Mutating a minibinder against an AGRL2-4 GAIN domain protein

The target is an AGRL2-4 GAIN subdomain A domain-containing protein from Euteleostomi, possibly one domain of it: MKSGEMAANIARELAEHTKNHLYAGDITYSVSAMVQLVNLLDVQLRNLTPGGKDSAARSLNKAMVETVNNLLQPQALNAWRDLNASEQQRAATKLLDTVEDSAFVLADNLLKTDIVRENTDNIRKGQIS

The starting minibinder is: MSELRVDVYREDGRKILRRVITLDGREIEIVVDEDGEVEFTGLPEPFVEIFAEAAREWARRRL

The two are predicted to dock like this:
Amino acid sequence: MKSGEMAANIARELAEHTKNHLYAGDITYSVSAMVQLVNLLDVQLRNLTPGGKDSAARSLNKAMVETVNNLLQPQALNAWRDLNASEQQRAATKLLDTVEDSAFVLADNLLKTDIVRENTDNIRKGQIS
Amino acid sequence: MSELRVDVYREDGRKILRRVITLDGREIEIVVDEDGEVEFTGLPEPFVEIFAEAAREWARRRL
Repeated sequence: MKSGEMAANIARELAEHTKNHLYAGDITYSVSAMVQLVNLLDVQLRNLTPGGKDSAARSLNKAMVETVNNLLQPQALNAWRDLNASEQQRAATKLLDTVEDSAFVLADNLLKTDIVRENTDNIRKGQIS
Repeated sequence: MSELRVDVYREDGRKILRRVITLDGREIEIVVDEDGEVEFTGLPEPFVEIFAEAAREWARRRL
């Protein structure tokens, strides 16, 4: 089984799961799963040939973005609030970091984006569309 | 299409970090300045409370 295809399937399942009613454990699980999926995305994209990008990588990114959106819907709010303060902040921090990391991975490996990797007075990441 | 854009730049002599996340045509914008002021656009207010400190920590590492 190709690791890229498995990751995309896992990401799609996560996106579908997060459409349902969520409990606090689902927040922490989903955020942790997202961290792992970003790492797999990074590895997958680094192993692709130049010139063409894997549709599985784009599908994985789409599913990950959908998962983020689902975690930020009003119906997820009670699940976030059921986490204790430390767990809540840790999960929120991981989510922000993971979203940024995925953007760097995609921008670095897709031909239609610009990226400045150093923090300066002006940096920009390209758009993926 | 979904996309993520992050900018770090100065505005009126102050550094700011601006992050724009586009999800299915919706934009979520996070702006954090050097004083730790956080502004969200497109995020329901209860989530602002949850993410405010995380956004400050995230920005502190980059500003």

All structures and binding outcomes here are predicted by computation, and none is measured.

The first mutant is Ile21→Thr/Phe47→Leu/Phe51→Leu. Binder Ile21 has no steady contact, while on the binder's helix Phe47 meets target Leu72, Gln73, Leu77 and Trp80, and Phe51 meets target Leu72, Trp80, Ala92, Leu95 and Leu96. This mutant is predicted to bind less avidly than the start. It has no reliable placement, perhaps because leucines fill this hydrophobic surface less fully than rings.

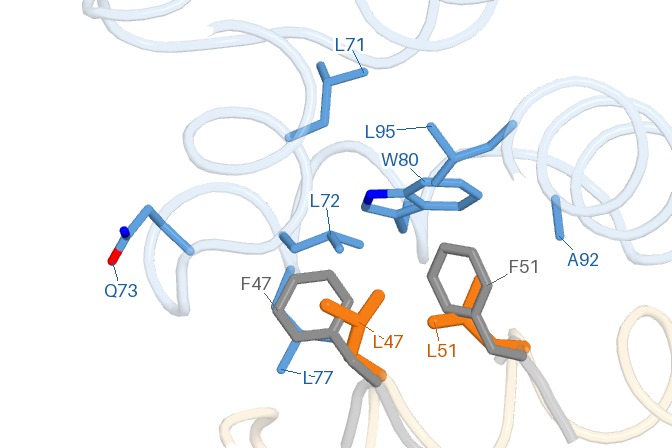
Phe47→Leu and Phe51→Leu near target Leu72, Trp80 and Leu95, with old side chains gray, new ones orange and target residues blue. These views use one predicted model apiece and draw its polar contacts as dashes; the description keeps to bonds found in a majority of the models.

Leu4→Phe/Phe47→Leu/Ala54→Val again changes Phe47, along with a strand residue touching target Val99 and Ala103 and a helix residue touching target Ala92 and Thr93. Together they disfavor predicted binding. The pose is uncertain, and losing the Phe47 ring is a recurring but unproven suspect.

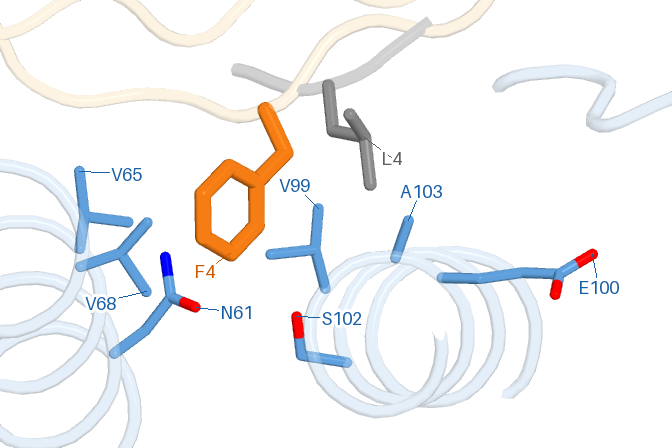
Leu4→Phe beside target Val65, Val99 and Ala103.

In Tyr9→Ala/Leu23→Trp/Glu53→Met, the tyrosine has no lasting contact, the leucine lies against target Val65 and Asn69, and the glutamate against target Gln89. The combination seems unfavorable in the prediction. Tryptophan may be too bulky, but without a dependable pose the cause stays open.

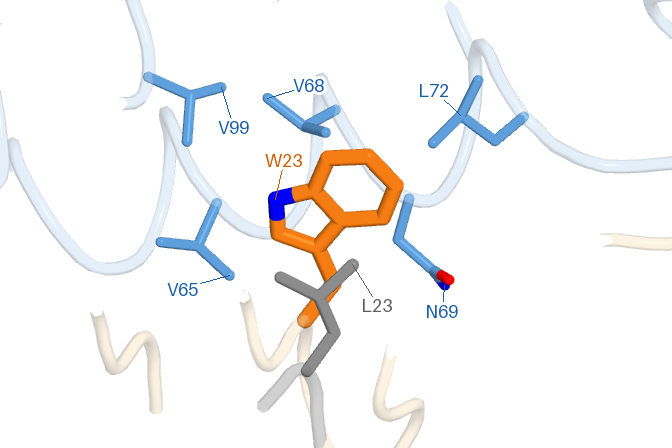
Leu23→Trp, overlaid on the earlier pose, near target Val65, Val68 and Asn69.

Arg5→Ile/Val6→Ile/Ile50→Gly alters two strand residues that only graze the target, plus Ile50, which rests on target Trp80 and Gln88. The predicted verdict is much worse. No clear pose emerges. Glycine removes a hydrophobic side chain and tends to destabilize helices, either of which could contribute.

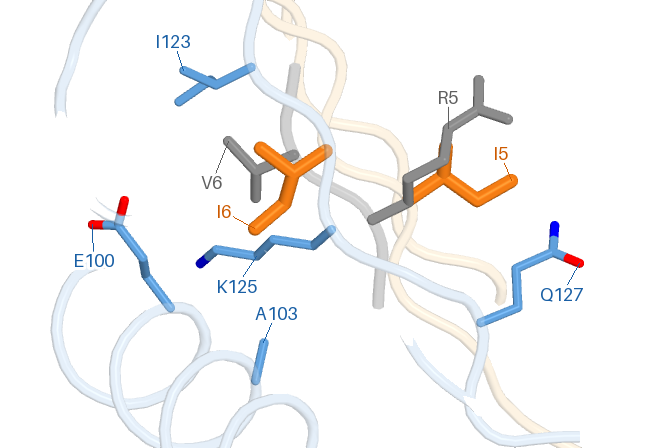
Arg5→Ile and Val6→Ile, overlaid on the earlier pose, near target Glu100, Lys125 and Gln127.

Asp7→Trp/Arg26→Thr/Ile50→Gln revisits Ile50. Binder Asp7 brushes target Lys125, and Arg26 hydrogen-bonds to target Asn69. This mutant is expected to bind far less avidly, and it too cannot be placed reliably. Both Ile50 replacements give up hydrophobic bulk beside target Trp80, a plausible shared cause, though neither is tested alone.

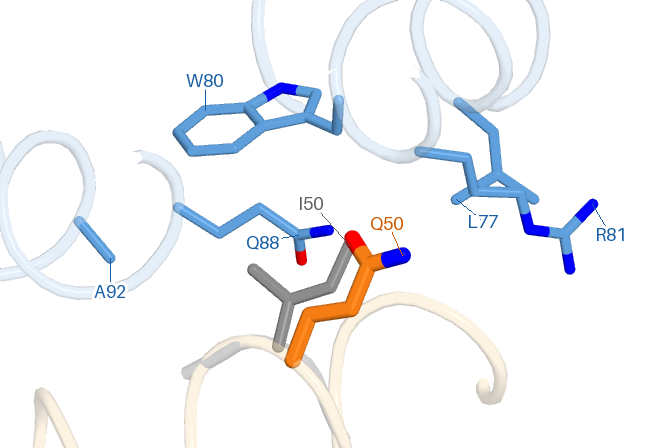
Ile50→Gln near target Leu77, Trp80 and Gln88.

Phe51→Trp enlarges the ring that sits among target Leu72, Trp80, Ala92, Leu95 and Leu96. This single mutation strongly disfavors predicted binding. The model finds no convincing complex, suggesting that the pocket fits phenylalanine too closely to accept a larger ring.

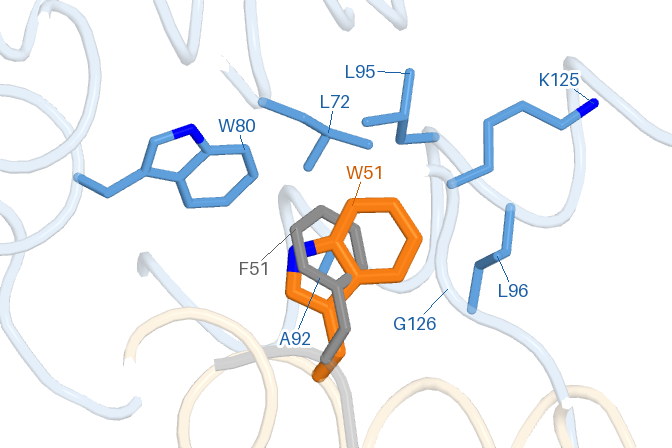
Phe51→Trp among target Leu72, Trp80, Ala92, Leu95 and Leu96.

Leu23→Arg puts a charge where the binder's second strand meets target Val65 and Asn69. In the model it appears unfavorable. The pose is again uncertain, so contacts cannot explain the loss.

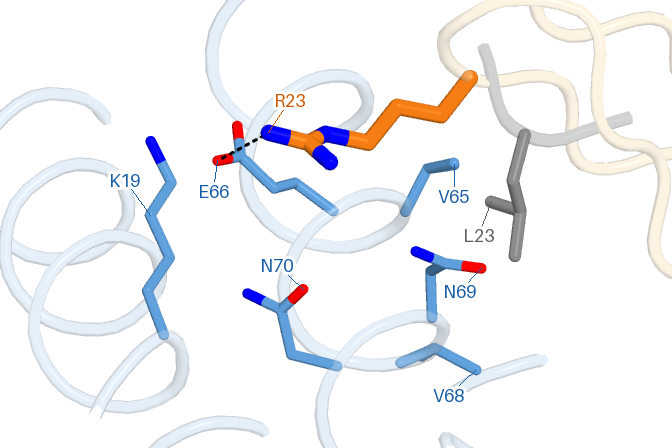
Leu23→Arg near target Val65, Glu66 and Asn69.

Val8→Arg replaces a first-strand residue that touches target Ile123. In a word, the prediction is better, and this becomes the best design so far. Arg8 forms a salt bridge with target Glu100 and lies against Phe104, although binder Arg10 loses its bridge to target Asp121. A long, positive side chain probably suits this acidic spot.

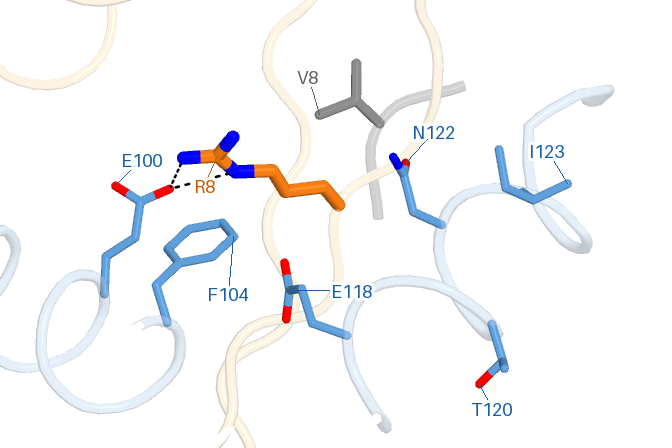
Val8→Arg near target Glu100, Phe104 and Ile123.

Arg8→Lys changes the residue that now reaches target Glu100 and Phe104. The mutant is predicted to bind about as well as the best design so far, which keeps Arg8. Lysine holds no steady contact, so positive charge in the neighborhood may matter more than that particular salt bridge.

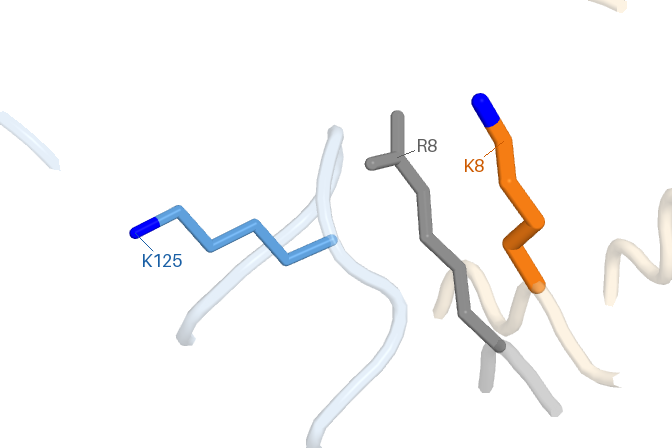
Arg8→Lys, with the earlier binder overlaid on the new pose, near target Lys125.

Ile21→Leu reshapes a strand residue that by now touches target Val99. It disfavors predicted binding. The leucine meets target Val68 instead, the pose shifts, and binder Leu4, Val6 and Leu23 lose contacts. Isoleucine's β-branched shape, well suited to strands, may hold the sheet in a better position.

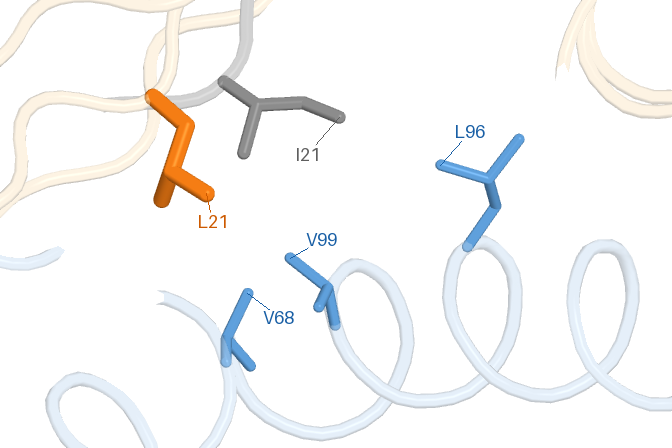
Ile21→Leu near target Val68, Leu96 and Val99.

Arg19→Ala/Leu23→Lys replaces an arginine bridged to target Glu100 and a leucine now resting on target Val68. The pair looks highly favorable in the prediction and is carried forward. Ala19 makes no steady contact, while Lys23 lies along target Val65, Glu66 and Asn69. Lysine may complement Glu66, and removing Arg19 may ease crowding of positive charges around Glu100. Neither is isolated, and the earlier Leu23→Arg result warns against crediting charge alone.

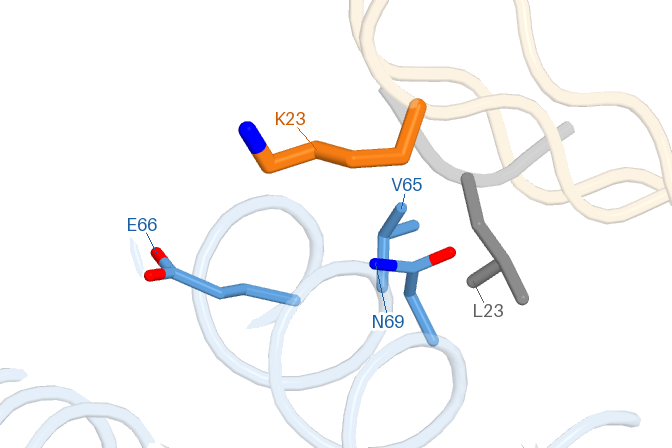
Leu23→Lys, with the earlier binder overlaid on the new pose, beside target Val65, Glu66 and Asn69.

Asp7→Arg reverses a charge that lies against target Arg124. The predicted effect is neutral, and Asp7 stays. Arg7 gains a salt bridge to target Glu118, but exposed ion pairs often add little because water already satisfies their charges.

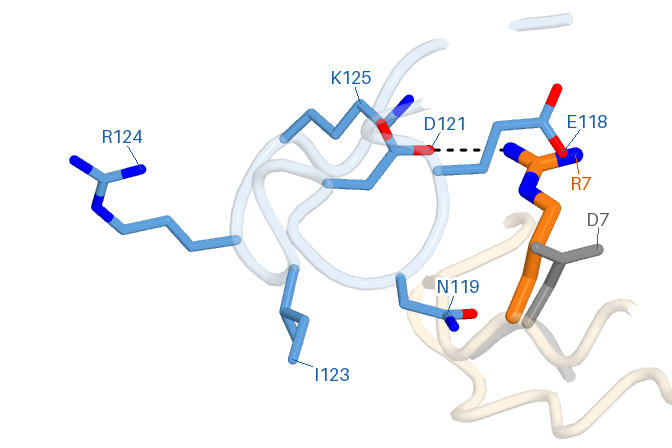
Asp7→Arg near target Glu118 and Arg124.

In Ser2→Asp/Val6→Ala/Leu17→Ile, the serine touches target Val65, the valine touches Val99, Glu100 and Ala103, and the leucine skims Glu100. This mutant is expected to bind more avidly and becomes the best design so far. Asp2 only grazes target Lys62 and Val65, while Ala6 and Ile17 both meet Glu100. Binder Leu4 gains target Met64 and Trp58 gains target Asp97. The smaller Ala6 may let the sheet settle, but the credit belongs to the group.

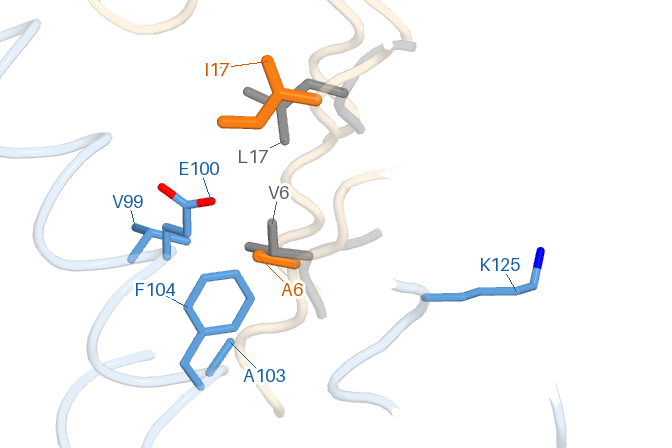
Val6→Ala and Leu17→Ile near target Val99, Glu100 and Ala103.

Leu4→Phe/Phe51→Ile/Ala54→Met changes three hydrophobic contacts. Leu4 now meets target Met64, Val65, Val68 and Val99, Phe51 fills its pocket, and Ala54 faces target Ala92 and Thr93. The mutations strongly disfavor predicted binding. Phe4 keeps those neighbors and adds target Ser102, and Met54 lies against target Gln88, Gln89 and Ala92, but Ile51 only skims Leu72 and Ala92. The underfilled pocket is a likely contributor.

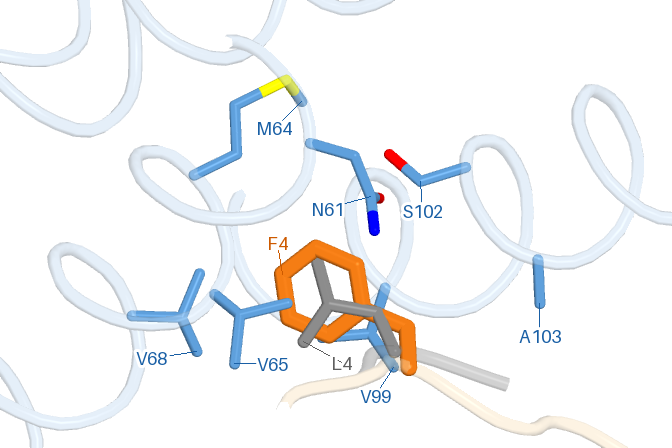
Leu4→Phe among target Met64, Val65, Val68, Val99 and Ser102.

Arg8→Met/Lys15→Phe/Thr22→Tyr replaces the arginine at target Glu100 and Phe104, a lysine without steady contacts, and a threonine grazing target Val65. The set appears very unfavorable in the model. Met8 only brushes target Glu100 and Arg124, and neither new ring gains a contact. Losing the positive charge at position 8 may account for part of the drop.

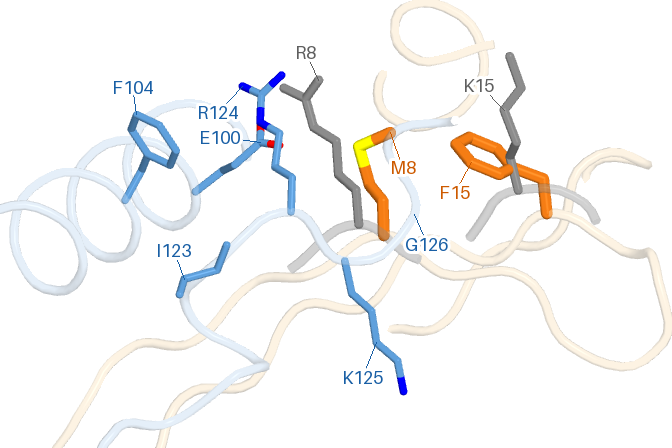
Arg8→Met and Lys15→Phe, with target Glu100, Phe104 and Arg124.

Arg8→Asp/Leu43→Tyr changes that same arginine and a loop residue in slight contact with target Leu72. The prediction, summed up, is much worse. Tyr43 rests against Leu72, but Asp8 has no steady partner, and binder Arg62 loses its hold on target Asp97 and Asp101. Repulsion between Asp8 and target Glu100 is a plausible cause, though the tyrosine may share the blame.

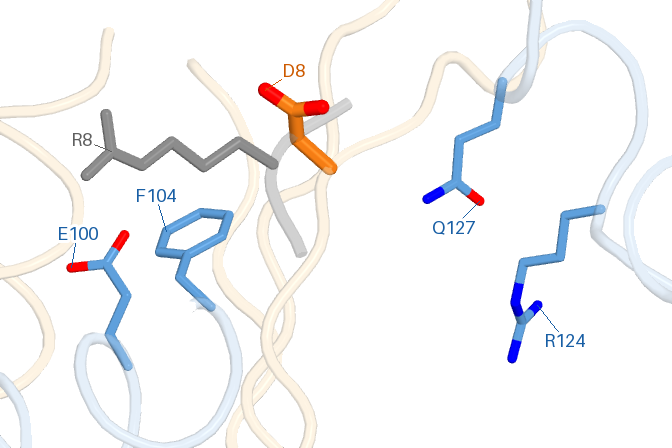
Arg8→Asp near target Glu100 and Phe104.

The best design overall carries Ser2→Asp/Val6→Ala/Val8→Arg/Leu17→Ile/Arg19→Ala/Leu23→Lys. It is predicted to bind far better than the start, with a confidently modelled interface.

Its sequence is: MDELRADRYREDGRKIIRAVITKDGREIEIVVDEDGEVEFTGLPEPFVEIFAEAAREWARRRL

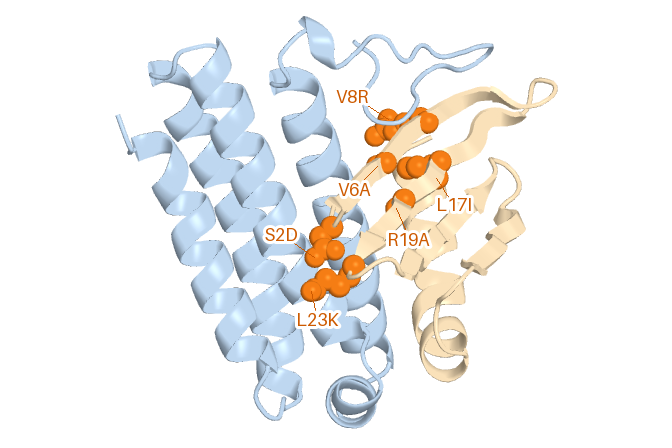
The whole final complex, with the target pale blue, the binder pale orange and side chains that differ from the start as orange spheres.

The predictions favor a binder that fits the target's hydrophobic surface around Leu72, Leu77, Trp80, Ala92, Leu95 and Leu96 closely. On the binder's helix, that means aromatic Phe47 and Phe51, hydrophobic Ile50 and a small Ala54. The evidence is clearest for Phe51, where tryptophan alone is very costly, while the others change only in combinations. On the binder's sheet, aliphatic Leu4 and Ile21 cover the patch around target Val68, Lys23 follows target Val65, Glu66 and Asn69, and Ala6 and Ile17 meet target Glu100.

At the target's acidic patch of Asp97, Glu100 and Asp101, the predictions favor arginine or lysine at binder position 8. Binder Arg61 and Arg62 add salt bridges there and Trp58 a hydrogen bond, though these are never varied, and Arg19 can be given up alongside Leu23→Lys. The models argue against resizing Phe51, replacing Ile21 with leucine or putting arginine at position 23, and less directly against losing hydrophobic bulk at positions 47 and 50 or positive charge at position 8.